The target is a polymerase beta nucleotidyltransferase domain-containing protein from the Microgenomates group.

Target sequence: MKNPISQNTINKITSLLASEKEIISAYVFGSRAKGKETKSSDLDIGILCLEKSAVNQRRLATDIQKLISGTETDVVLADLSNNPLLLIQIINGNLIYEKNSRERTNLESRVLFSYEDSKHFRNIKKFYLEKSFKEGIYAY

Starting binder: ESEEMEEFKALLEELEEFEDFDDDFLEDFIEFMEYAIRVASSRKERRRYFQAFFDRRREKKKR

All structures and binding outcomes here are inferred by computation rather than measured.

## Design 1

Q: How does mutating binder tyrosine 49 to phenylalanine stack up against the running best, the starting binder?

A: Behind it in predicted binding. Tyr49, on helix 3, rests against target Thr105 and hydrogen-bonds to Arg104 and Glu108. The variant cannot be placed reliably, but phenylalanine lacks only the hydroxyl, suggesting those bonds matter.

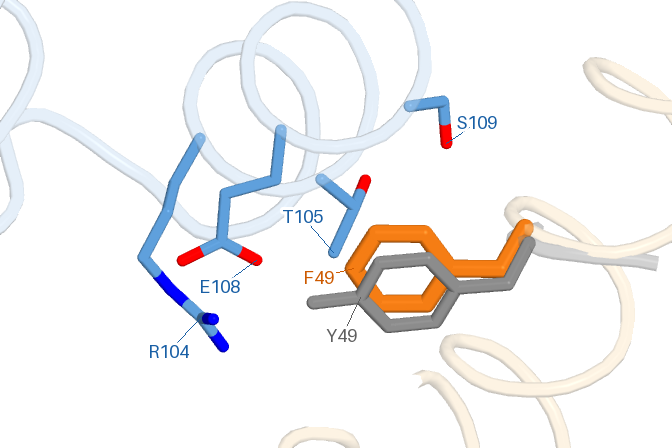
Tyrosine 49 (gray) to phenylalanine (orange), overlaid on the earlier pose, with target Arg104, Thr105 and Glu108 (blue). Here and below, any dashes link polar atoms that lie close in one sampled model; the description keeps to bonds found in a majority of the models.

## Design 2

Q: Can binder tyrosine 49 to methionine be regarded as beneficial for engaging the target?

A: No, it is predicted to be detrimental, and its contacts are uncertain. Flexible, nonpolar methionine probably cannot replace tyrosine's hydrogen bonds to charged partners.

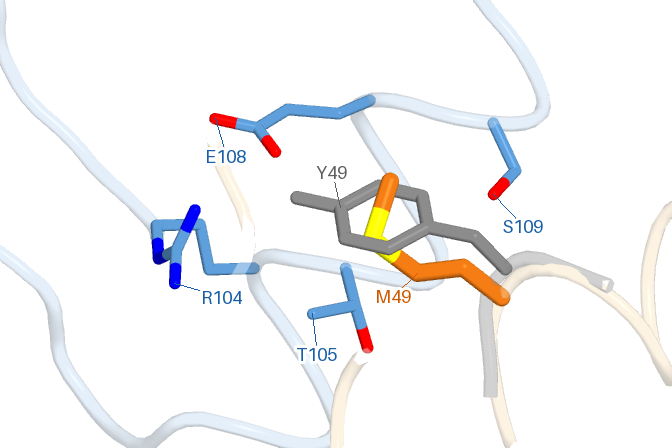
Tyrosine 49 to methionine, overlaid near target Arg104 and Glu108.

## Design 3

Q: Does binder phenylalanine 32 to isoleucine improve binding?

A: No; modelled binding is neither better nor worse, so Phe32 stays. From helix 2, both side chains touch target Leu112 and Phe113, while isoleucine trades Ser109 for Glu116. Preserving the hydrophobic contact seems sufficient.

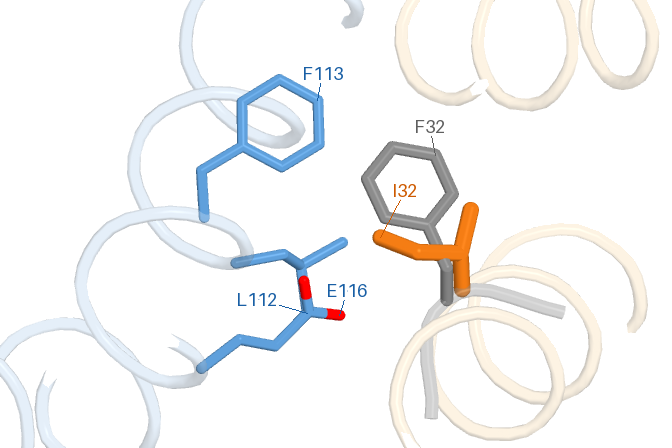
Phenylalanine 32 to isoleucine, overlaid near target Leu112, Phe113 and Glu116.

## Design 4

Q: How does binder arginine 56 to phenylalanine compare with the running best?

A: It falls behind in the prediction, with no dependable pose. Arg56 lies against target Phe113 and forms a salt bridge with Asp117. Phenylalanine might suit the aromatic neighbour but offers the carboxylate no partner.

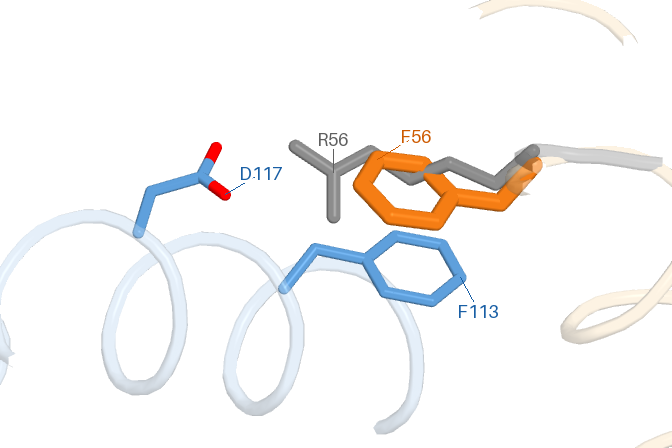
Arginine 56 to phenylalanine, overlaid near target Phe113 and Asp117.

## Design 5

Q: Is it beneficial to combine binder glutamate 31 to asparagine, phenylalanine 32 to valine and arginine 48 to lysine?

A: No, the computed effect is detrimental. Originally, Glu31 pairs with target Lys119, Phe32 covers target Leu112 and Phe113, and Arg48 hydrogen-bonds to target Ser101. The new contacts are unresolved, and no single mutation can be blamed.

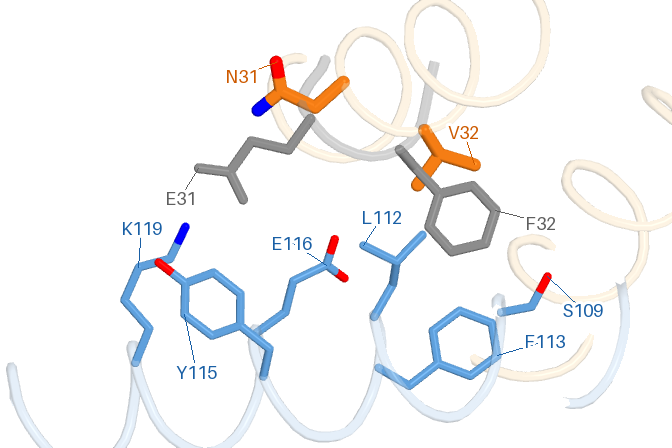
Glutamate 31 to asparagine and phenylalanine 32 to valine, overlaid near target Leu112, Phe113 and Lys119.

## Design 6

Q: Does binder glutamate 45 to isoleucine represent an improvement?

A: No, a predicted regression, with uncertain placement. Glu45, on helix 3, forms a salt bridge with target Arg104, hydrogen-bonds to Ser101 and touches Thr105. A hydrocarbon side chain can make neither polar interaction, which may explain the loss.

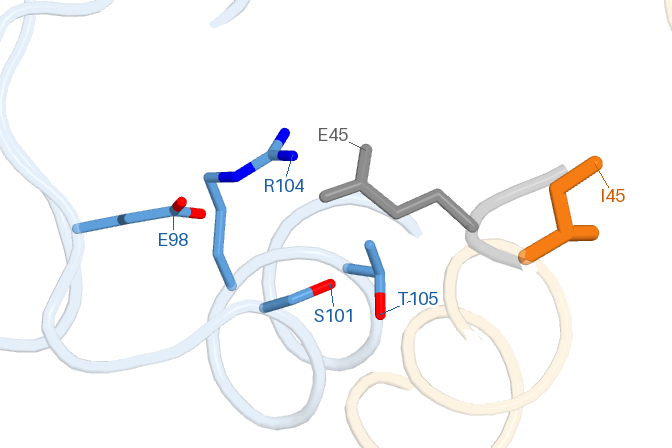
Glutamate 45 to isoleucine, overlaid near target Ser101 and Arg104.

## Design 7

Q: Where does binder glutamate 45 to glutamine stand against the running best?

A: Behind it, as modelled, and without a reliable pose. Glutamine can still hydrogen-bond and would avoid repelling nearby target Glu98, so the charge pairing with target Arg104 appears to matter more.

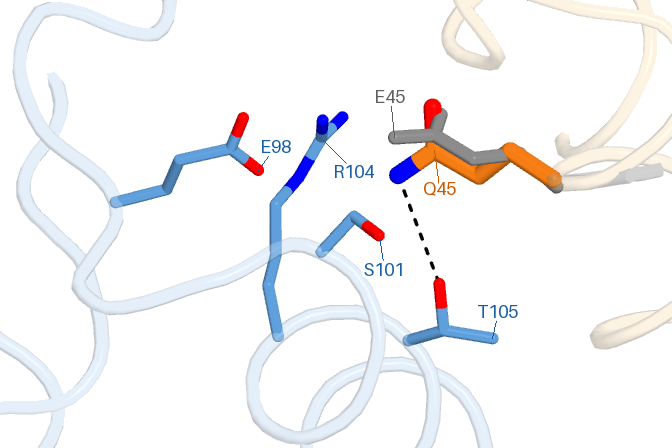
Glutamate 45 to glutamine, with target Glu98, Ser101 and Arg104.

## Design 8

Q: Can binder tyrosine 49 to aspartate be considered beneficial?

A: No, it is expected to be detrimental. The pose is uncertain, but aspartate probably falls short of tyrosine's partners while bringing negative charge toward target Glu108. Polarity alone seems insufficient.

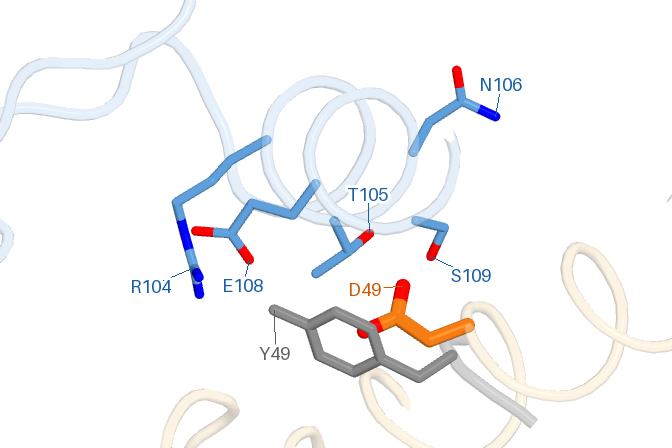
Tyrosine 49 to aspartate, overlaid near target Arg104 and Glu108.

## Design 9

Q: Is binder glutamate 27 to phenylalanine an improvement?

A: No; predicted binding is about the same, so Glu27 stays. Its salt bridge with target Lys119 disappears and the ring finds no lasting contact, suggesting that the bridge contributes little.

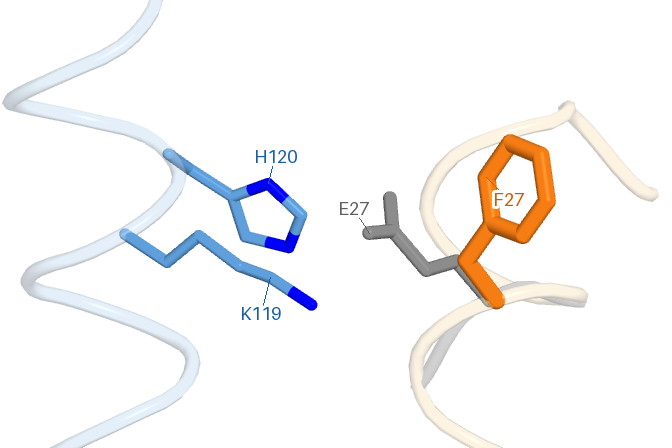
Glutamate 27 to phenylalanine, with target Lys119 and His120.

## Design 10

Q: How do binder tyrosine 35 to tryptophan, valine 39 to tryptophan and arginine 48 to aspartate together stack up?

A: Behind the running best in predicted binding. Tyr35 hydrogen-bonds to target Glu108 and the Ile91 backbone, Val39 grazes target Arg104 and Glu108, and Arg48 contacts target Ser101 and Arg102. Two bulky rings may crowd the site, but no trustworthy pose emerges and the effects cannot be separated.

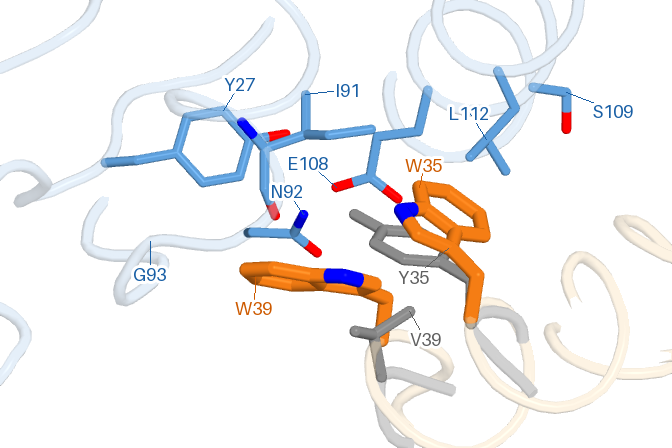
Tyrosine 35 and valine 39 to tryptophan, overlaid near target Ile91, Asn92 and Glu108.

## Design 11

Q: Does binder arginine 56 to valine benefit target engagement?

A: No, it is modelled as detrimental. Its contacts are unclear, but valine, like phenylalanine, has no polar group for target Asp117, a plausible shared cause.

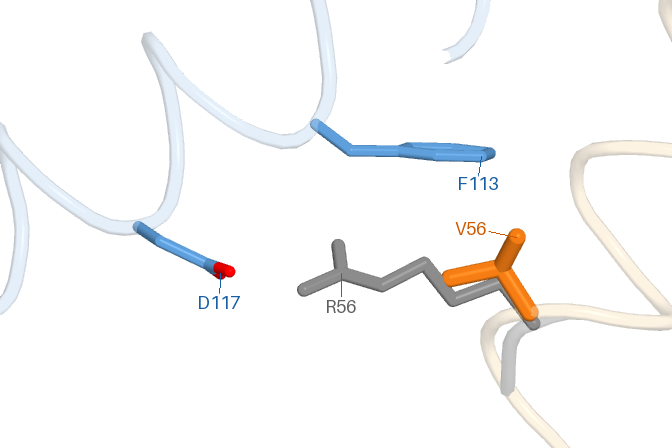
Arginine 56 to valine, overlaid near target Phe113 and Asp117.

## Design 12

Q: Do binder aspartate 24 to serine, glutamate 27 to tryptophan and phenylalanine 53 to isoleucine improve binding?

A: No, together they are a computed regression. Beforehand, Asp24 touches target His120, Glu27 pairs with target Lys119, and Phe53 only brushes target Phe113. With no reliable new pose, these contacts do not explain the result.

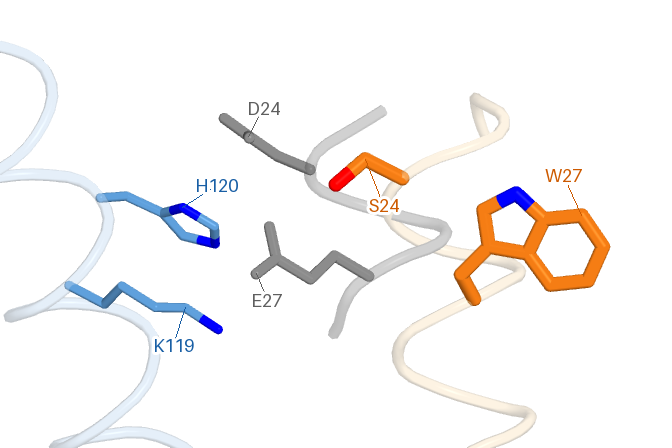
Aspartate 24 to serine and glutamate 27 to tryptophan, overlaid near target Lys119 and His120.

## Design 13

Q: How does binder glutamate 31 to phenylalanine fare against the running best?

A: Far ahead in predicted binding, and it becomes the running best. Glu31 pairs with target Lys119 but sits near the like-charged Glu116. Phenylalanine instead nestles against target Ile88, Leu112 and Tyr115. Covering this hydrophobic patch and removing repulsion probably outweigh the lost salt bridge.

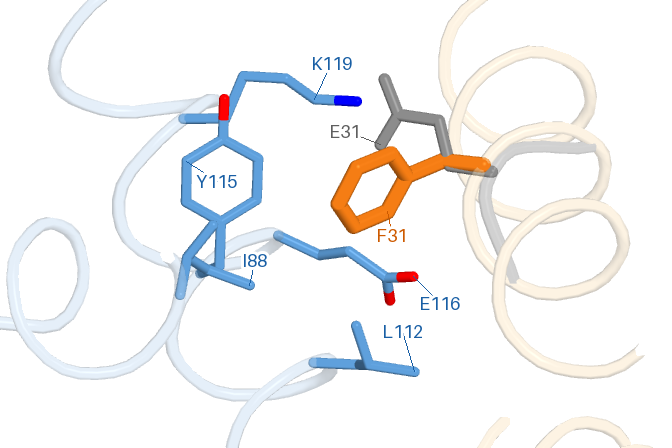
Glutamate 31 to phenylalanine, with target Ile88, Leu112, Tyr115 and Glu116.

## Design 14

Q: Can binder tyrosine 35 to histidine be regarded as beneficial?

A: No, it is predicted to be detrimental. Histidine still touches target Ile91 and Leu112 and hydrogen-bonds to Glu108, but loses the Ile91 backbone bond and the packing against Glu108, perhaps through shorter reach. A new salt bridge from binder Arg57 to target Glu116 does not compensate.

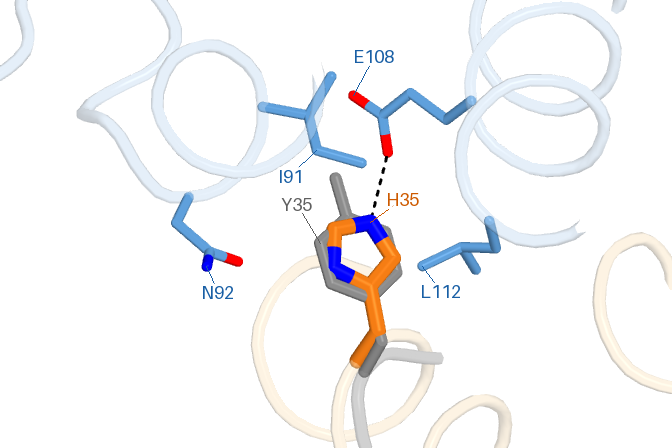
Tyrosine 35 to histidine, with target Ile91, Glu108 and Leu112.

## Design 15

Q: Does binder aspartate 28 to phenylalanine represent an improvement?

A: Yes, a modelled improvement, carried forward alongside Phe31. Asp28 pairs with target Lys119 and hydrogen-bonds to His120, but presses against negatively charged Glu116. Phenylalanine gives up those bonds and lies against target Leu112, Phe113 and Glu116, apparently another useful exchange of repulsion for hydrophobic contact.

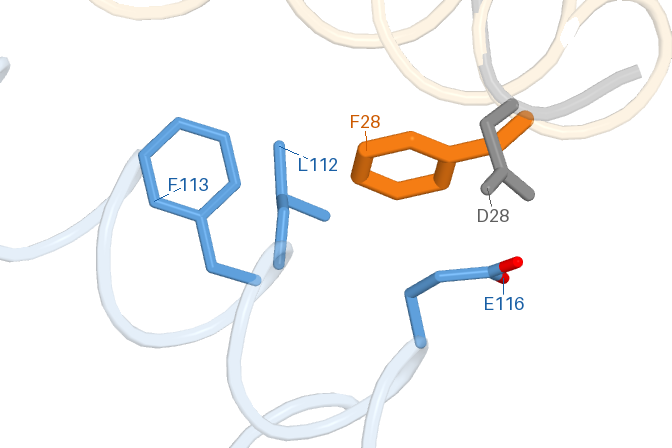
Aspartate 28 to phenylalanine, overlaid near target Leu112, Phe113 and Glu116.

## Design 16

Q: How does binder glutamate 27 to threonine compare with the running best?

A: Roughly level in the prediction, so it is not kept. Threonine swaps the salt bridge to target Lys119 for contact with Phe121 and Lys125, and binder Phe28 also reaches target Phe121. Position 27 again seems tolerant.

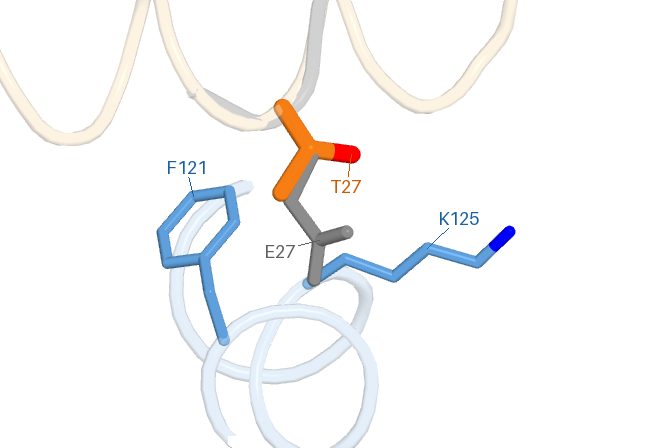
Glutamate 27 to threonine, overlaid near target Phe121 and Lys125.

## Design 17

Q: Are binder serine 41 to lysine, alanine 52 to asparagine and arginine 56 to tyrosine jointly beneficial?

A: Yes, they are predicted to be beneficial, and all join the running best. In the loop, Ser41 has no stable partner, whereas Lys41 pairs with target Glu98, albeit near positive Arg104. Ala52 only skims target Ser109 and Phe113; asparagine sits against both and hydrogen-bonds to target Asn106 and Ser109.

Binder Tyr56 keeps contact with target Phe113 and replaces the Asp117 salt bridge with packing and a hydrogen bond, which phenylalanine and valine cannot donate. Binder Arg48 also gains a hydrogen bond to target Thr105. No mutation can be credited alone.

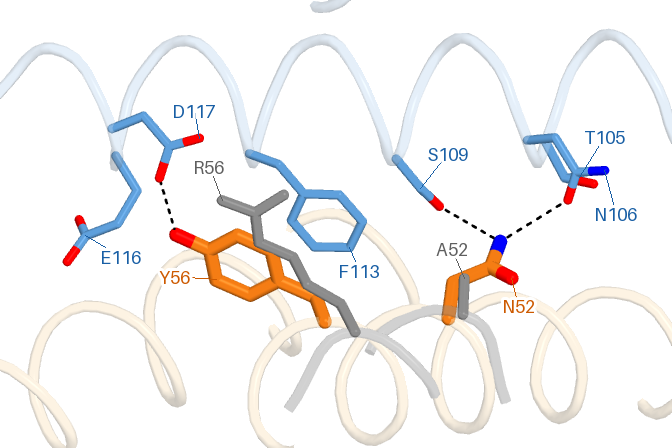
Alanine 52 to asparagine and arginine 56 to tyrosine, with target Asn106, Ser109, Phe113 and Asp117.

## Design 18

Q: Does binder phenylalanine 32 to tyrosine improve binding?

A: No; computed binding is essentially unchanged, and Phe32 stays. Tyrosine keeps the contacts with target Ser109, Leu112 and Phe113 and adds a hydrogen bond to Ser109, which may merely repay the cost of shedding water.

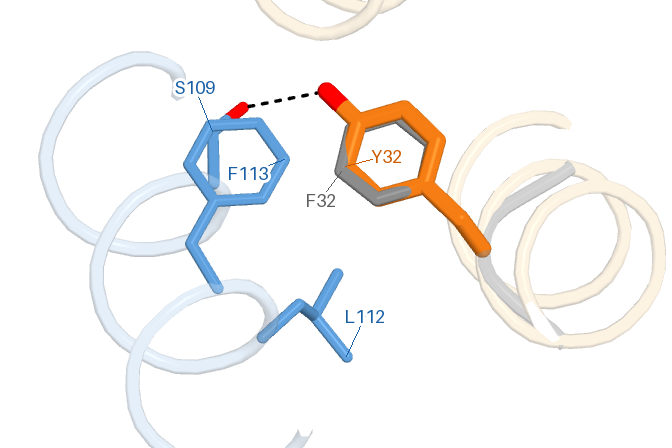
Phenylalanine 32 to tyrosine, with target Ser109, Leu112 and Phe113.

## Design 19

Q: How does binder phenylalanine 28 to leucine stack up against the running best?

A: Far behind in predicted binding. Leucine touches target Glu116 but loses Leu112 and Phe113. Binder Asn52 also loses target Phe113, and binder Arg48 now touches target Thr105 without a hydrogen bond. The ring's reach and shape seem to matter beyond simply removing aspartate's charge.

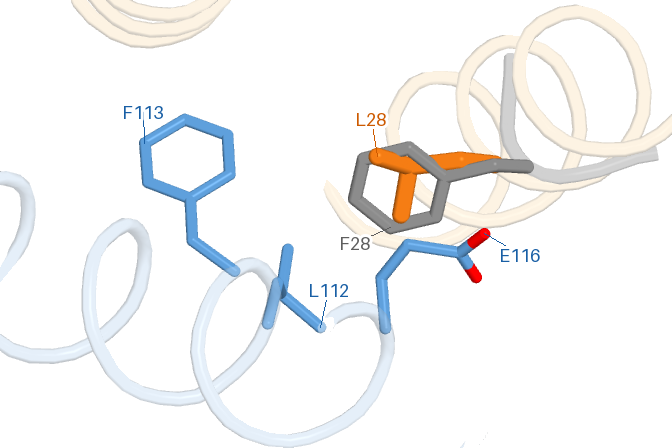
Phenylalanine 28 to leucine, with target Leu112, Phe113 and Glu116.

## What the predictions favor

The overall best is design 17, predicted to bind far better than the start, with a confidently modelled interface. Its mutations give it Phe28, Phe31, Lys41, Asn52 and Tyr56.

Final binder: ESEEMEEFKALLEELEEFEDFDDDFLEFFIFFMEYAIRVAKSRKERRRYFQNFFDYRREKKKR

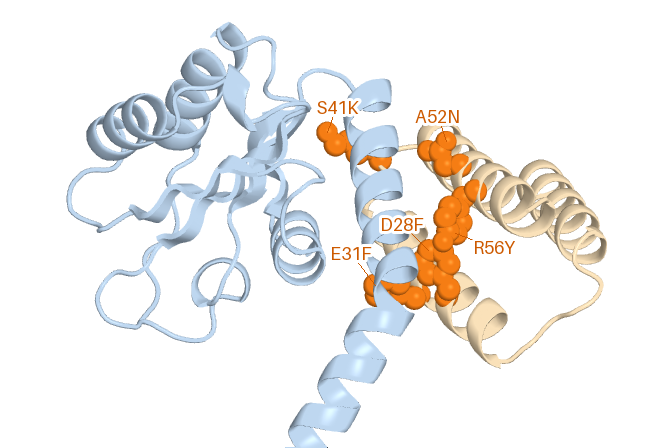
The final complex, with the target pale blue, the binder pale orange and mutated side chains as orange spheres.

On binder helix 2, the predictions favor phenylalanines at 28 and 31, covering the target's Leu112, Phe113 and Tyr115 patch. Binder position 32 accepts phenylalanine, isoleucine or tyrosine, while 35 prefers tyrosine, which reaches the target's Ile91 backbone.

On helix 3, they favor specific polar partners: glutamate at 45 for target Arg104, and tyrosine at 49 for target Arg104 and Glu108. Position 56 appears to need a side chain that both touches target Phe113 and bonds to Asp117. Binder Lys41, Asn52 and Tyr56 are supported only as a set.

The predictions argue against acidic side chains beside target Glu116, leucine at binder position 28, histidine at 35, neutralizing 45, and nonpolar replacements at 49 or 56.